Changing a minibinder against a CHAT domain-containing protein

The target is a CHAT domain-containing protein from Psathyrellaceae.

Target sequence: MLQLEDKEATREALTNAMDSYSWIHLACHGFQHPAQPLESGFALADGRLELATIIKSNLKHAEFAFLSACETSTGDADLSEESVHLAAAMLVTGYRGVVGTMWSIADQYAPQVAEDFYRELFARSPEIDGSKMLDGEQAAYALHHAVQQLRKRVGSAIHLWVPYVHFGL

Starting binder: DKKYKKLSDKDKIRLILIMRAYFRLKRDAVKGKITVKQLKKRYKKLEKKIKKFKKNNGLNLHIGKEQIFDLIEELEKEQ

A model of the two together, with the target as the first chain:
């Protein structure tokens, strides 16, 4: 699995990661084209990468993507539907599952949610020949676990834990 | 040896519409735009669309249904 965030999330780095790794974690913003969904994409450190470009790639390794909005403040449910379009496009291009966020998530909670997710996913994944093989079918359960841990801490502040979503095929 | 699956254009649209409905349902509930009763009713309609998508395509579309139940539970505590 490769993790890209902030200034490390360049167009070349993401393109290479999608071509080489079956699991990617990308912490960046999206952008949405209102009339042309495939002209939506990722707003990366060195420019935009459109979904139309990604779809043309032969992503034979694609399994799972964790897409999170990279923001320091949170809670505004009036965000555009760009996360839905990004998630749908990842599935269409060959990813079997995607975790995303509906709006920007709080930096003080996001690292722990991601840690709880991968720890639980790793624990649920089978061991083959002494090695763990991440099982994408466990991702929905692992996300639910991680979100429940956050919910125990923040309770009625539902805007802090609701934005995490999983879509899988 | 997994193969990429190519959905028809019609099924891509159905997938997008299901994902948007899920997004909007959670957003509307968080913003207080709908009641818990309306949330439950809209989720039942969405669940039917998911079941139809699975039947037509033989694909298991997984969305976070447990998160909807968790959201309902939290909203009911505020009453």
């Amino acid at each position: 699995m490769l993790q890209l965030e902030d200034k490390e999330a360049t167009r070349e780095a993401l393109t290479n990661a999608m071509d080489s790794y079956s699991w990617i974690h990308l912490a960046c913003h999206g952008f949405q084209h209102p009339a042309q969904p495939l002209e939506s994409g990722f707003a990366l450190a060195d420019g935009r990468l459109e979904l139309a470009t990604i779809i043309k790639s032969n992503l034979k390794h694609a399994e799972f993507a964790f897409l999170s909005a990279c923001e320091t403040s949170t809670g505004d449910a009036d965000l555009s539907e760009e996360s839905v379009h990004l998630a749908a496009a990842m599935l269409v291009t060959g990813y079997r599952g995607v975790v995303g966020t509906m709006w920007s998530i709080a930096d003080q909670y996001a690292p722990q949610v991601a840690e709880d997710f991968y720890r639980e996913l790793f624990a649920r994944s089978p061991e083959i020949d002494g090695s763990k093989m991440l099982d994408g079918e466990q991702a929905a359960y692992a996300l639910h676990h991680a979100v429940q841990q956050l919910r125990k801490r923040v309770g009625s502040a539902i805007h802090l834990w609701v934005p995490y979503v999983h879509f899988g095929l | 040896d997994k193969k990429y699956k190519k959905l028809s254009d019609k099924d891509k649209i159905r997938l997008i519409l299901i994902m948007r409905a899920y997004f909007r349902l959670k957003r509307d509930a968080v913003k207080g735009k709908i009641t818990v009763k309306q949330l439950k009713k809209r989720y039942k309609k969405l669940e039917k669309k998911i079941k139809k998508f699975k039947k037509n395509n033989g694909l298991n579309l997984h969305i976070g249904k447990e998160q909807i139940f968790d959201l309902i539970e939290e909203l009911e505590k505020e009453q």

Every structure and binding outcome here is a prediction from a modeled interface, not a measurement.

The first step made Y4F and R27L. Binder Y4 rested on target G94, and R27, in helix 1, formed a salt bridge with target E81. The variant was predicted to bind about as strongly as its parent, the starting design, which stayed in place. F4 found no steady contact, while L27 packed on target A77 and W103, perhaps offsetting the lost bridge.

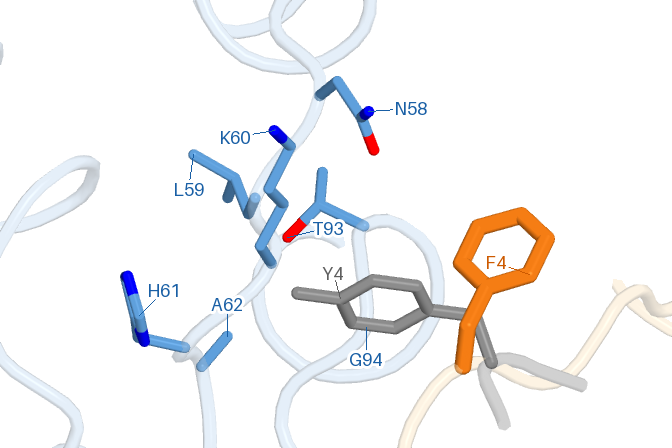
Y4F near target A62 and G94, with the old side chain gray, the new one orange and target residues blue. Dashes in these pictures mark polar contacts in a single prediction; the text goes by what most predictions agree on, which may be fewer bonds.

Next came M19Y and V30R, both in helix 1. M19 lay against target A87, A88, L91 and F167, and V30 against W103, I158 and V162. Predicted affinity fell sharply, and the pair was dropped. The model could no longer place the binder confidently. Both sites are hydrophobic, so a bulky tyrosine or a charged arginine could have been the cause.

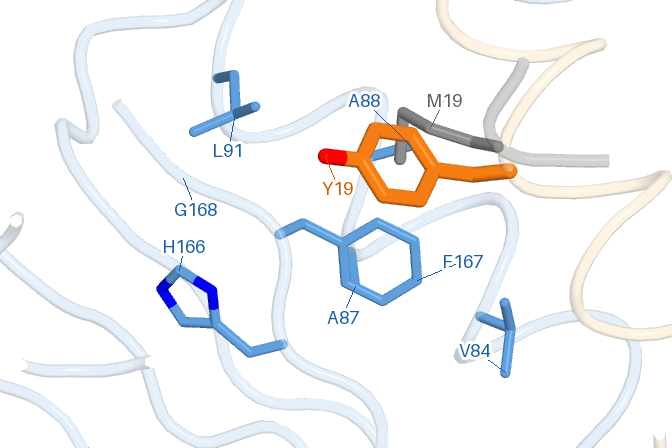
M19Y with target A87, A88, L91 and F167.

Step three combined Y4R, at the loop residue resting on target G94, with I16F, where the isoleucine only grazed target A88. Against the parent, predicted binding was stronger, and this became the new parent. R4 hydrogen-bonded to the backbone of target A62 and G94 and formed a salt bridge with E63, despite lying near the positive R96. F16 reached target V84 and H85. Longer reach may have helped at either position.

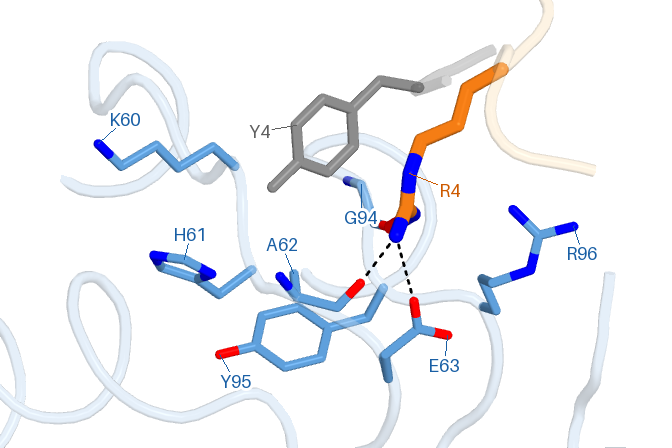
Y4R with target A62, E63, G94 and R96.

Step four made R27F and L61K. Binder R27 paired with target E81 and leaned on W103, while L61, in a loop, touched target L169. The variant's predicted hold was weaker, and it was set aside. F27 packed on target D78, L79 and W103 without the bridge. K61 still met L169 but brought its charge close to target R96. Since losing that bridge was tolerated in step one, repulsion at 61 is a plausible cause.

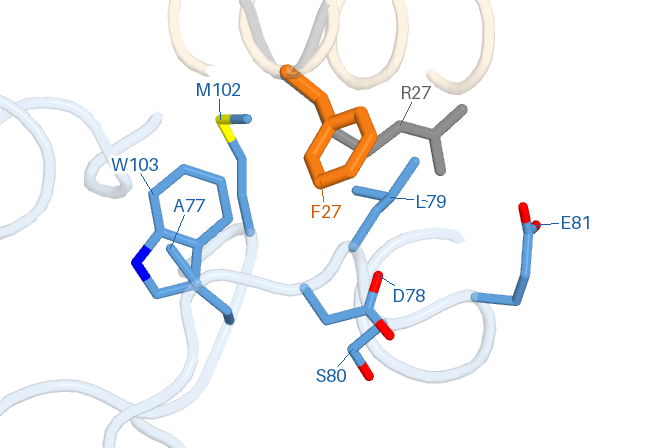
R27F with target D78, L79, E81 and W103.

L71R and E74F changed helix 3. Binder L71 sat on target I158 and V162, while E74 lay across R151, I158 and W161 and formed a salt bridge with R151. Computed affinity went down, so the parent stayed. R71 only brushed I158, and F74 touched S156 and I158 but left R151 and W161. The pair apparently gave up both hydrophobic cover and a polar partner.

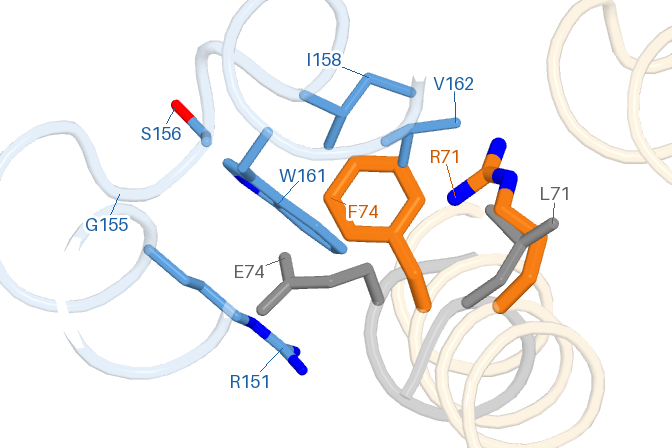
E74F and L71R with target R151, I158, W161 and V162.

Step six tried K12L and E74L. K12, in helix 1, touched target V92, and E74 held its bridge to target R151. Predicted binding came out weaker than the parent's, and neither change was kept. L12 still touched V92, and L74 retained I158 and W161 but lost R151, suggesting that hydrophobic contact alone falls short there. Binder R4 also shifted to the backbone of target L91 and Y95.

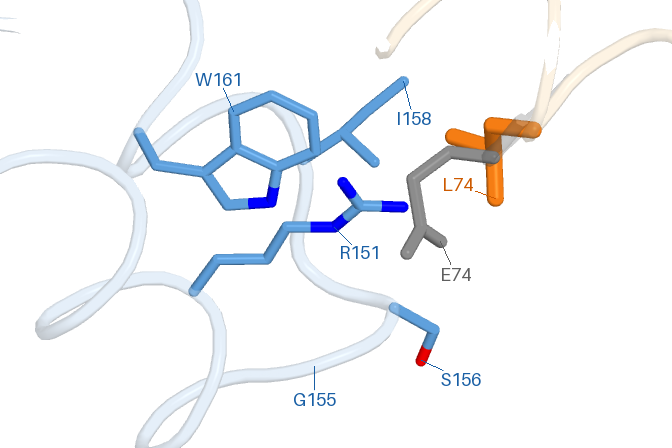
E74L with target R151, I158 and W161.

L15F and E74D followed. Binder L15 packed on target L91 and L169, and E74 spanned R151, I158 and W161. This variant was also expected to bind less tightly and was discarded. F15 kept the same partners, though binder L61 lost target L169. D74 preserved the salt bridge and hydrogen-bonded to W161, but no longer packed on either R151 or W161. Its shorter chain may have mattered, as may crowding by F15.

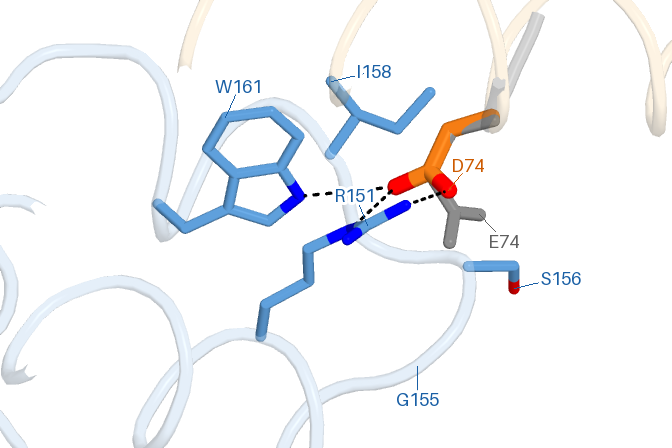
E74D with target R151, I158 and W161.

Step eight made K12E and R20S in helix 1. K12 touched target V92, and R20 now only skimmed target E81 and V84. Predicted affinity hardly moved, and the parent was retained. E12 still met V92, while S20 just brushed V84. Neither original positive charge seems essential.

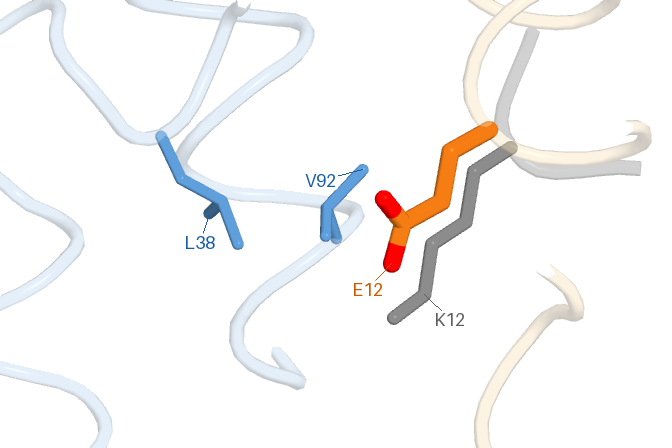
K12E with target L38 and V92.

Step nine paired E66S with L71R. In helix 3, E66 rested on target H144, and L71 on I158 and V162. Compared with the parent, modeled binding was weaker, and the pair was left behind. S66 hydrogen-bonded to H144, but binder D70 lost its own bond to that histidine. R71 again made little contact. Its presence in two weaker variants suggests that arginine suits this hydrophobic spot poorly.

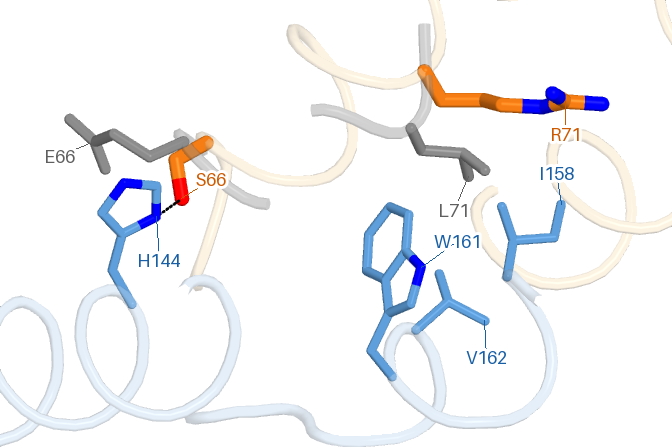
L71R and E66S with target H144, I158 and V162.

Then came D1H and E74Q. Binder D1 hardly touched target R96, while E74 bridged to R151 and lay over I158 and W161. The variant was predicted to bind more strongly and became the parent. H1 had no steady contact. Q74 packed on R151, I158 and W161 and replaced the bridge with a hydrogen bond. Length and a polar tip may therefore matter more than charge, though the contacts do not fully explain the gain, and D1H may have contributed. Binder R4 now bonded to the backbone of target L91 and Y95.

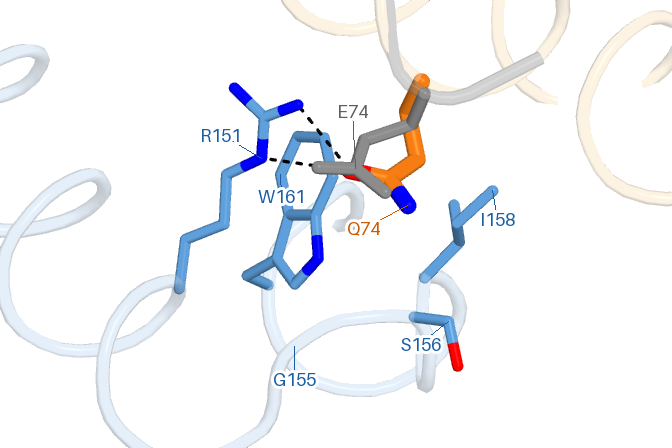
E74Q with target R151, I158 and W161.

Step eleven made K3P and M19L. Binder K3 lightly touched target K60 and R96, and M19 covered A87, A88, L91 and F167. Expected affinity declined, and the parent stood. Branched L19 no longer reached L91, so methionine's long, flexible chain probably fits better. P3 made no steady contact, but may have reshaped the loop, since R4 returned to target A62, E63 and G94.

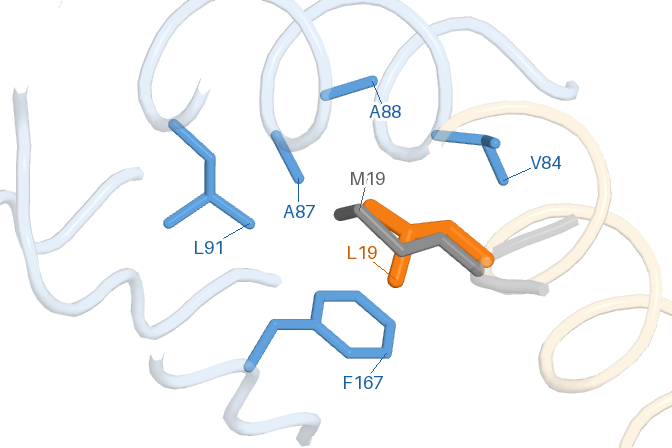
M19L with target A87, A88, L91 and F167.

K26F and N60L came next. K26, in helix 1, packed on target M102, V162 and V165 and hydrogen-bonded to the backbone of V162 and Y164. Binder N60 only skirted target G168 and L169. The prediction was weaker than for the parent, so both were dropped. L60 remained peripheral, while F26 lost V165 and both hydrogen bonds. A ring cannot replace lysine's amino group, which likely explains the decline.

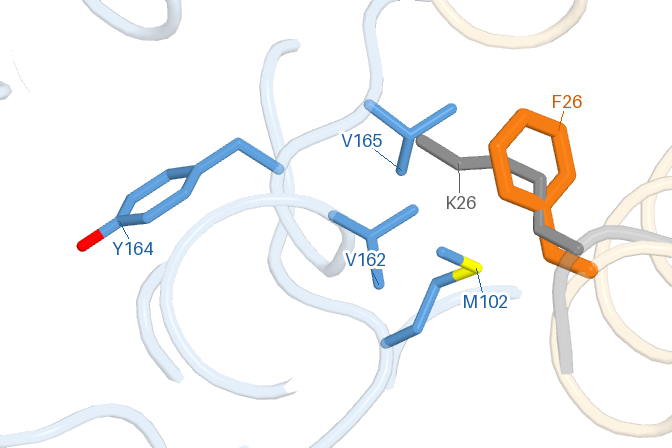
K26F with target M102, V162, Y164 and V165.

Step thirteen made F23L and E78V. F23, in helix 1, packed on target S83, V84 and M102, and binder E78, in helix 3, grazed S156 and I158. Predicted binding was about as strong as before, leaving the parent unchanged. L23 met target L79, V84, M102, V165 and F167, while V78 had no steady partner. Position 23 seems able to manage without a ring.

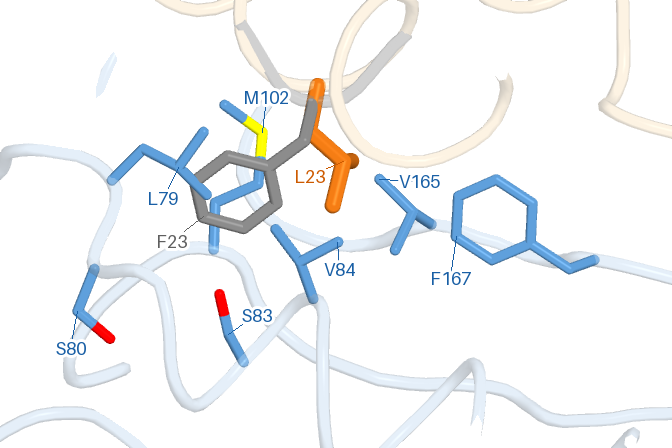
F23L with target V84, M102, V165 and F167.

N60A and E78P changed two marginal binder residues, one near target G168 and L169, the other near S156 and I158. Computed affinity stayed about level, and the parent was kept. A60 remained at the edge and P78 made no steady contact, so there was probably little to lose.

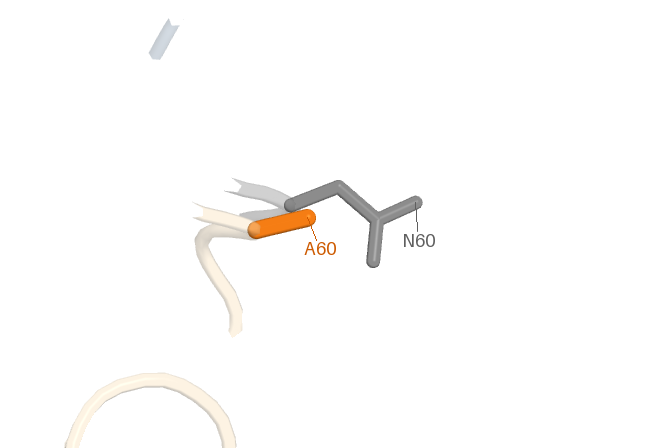
N60A, with no target residue close enough to be drawn.

Step fifteen made L7H and L71F. Binder L7, in a loop, just touched target L169, and L71 packed on I158 and V162. Relative to the parent, predicted binding was weaker, and the variant was not adopted. Both new residues kept the same partners, so their contacts do not explain the result. Binder R4 did lose its bonds to target L91 and Y95, possibly an effect of nearby H7.

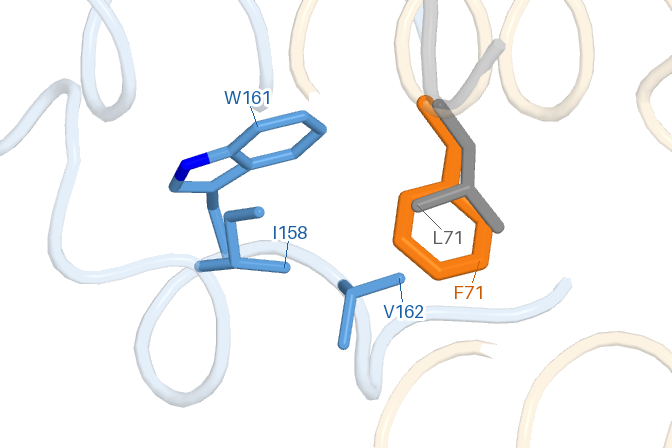
L71F with target I158, W161 and V162.

The best design was the one from step ten, carrying D1H, Y4R, I16F and E74Q. It was predicted to bind far more strongly than the start, with a confidently modeled interface.

Final binder: HKKRKKLSDKDKIRLFLIMRAYFRLKRDAVKGKITVKQLKKRYKKLEKKIKKFKKNNGLNLHIGKEQIFDLIEQLEKEQ

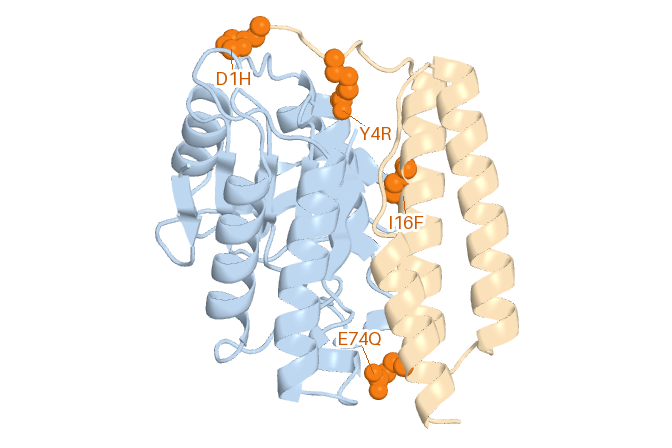
The final complex, with the target pale blue, the binder pale orange and the changed side chains as orange spheres.

The predictions favor a hydrophobic face on binder helix 1, with methionine at 19 against target A87, A88, L91 and F167, phenylalanine or leucine at 23 on V84 and M102, and valine at 30 beside W103. They also favor lysine at 26 and arginine at 4, both bonding to the target's backbone, and phenylalanine at 16 over target V84 and H85. In helix 3, they favor leucine at 71 on target I158 and V162, and a long, polar side chain such as glutamine at 74, reaching R151 while covering I158 and W161.

Changes came in pairs, so these preferences remain inferences. The predictions argue against arginine at binder positions 30 and 71, lysine at 61 near target R96, rings at 19 and 26, and short or purely hydrophobic side chains at 74. Binder positions 12, 20, 60 and 78 appear more forgiving.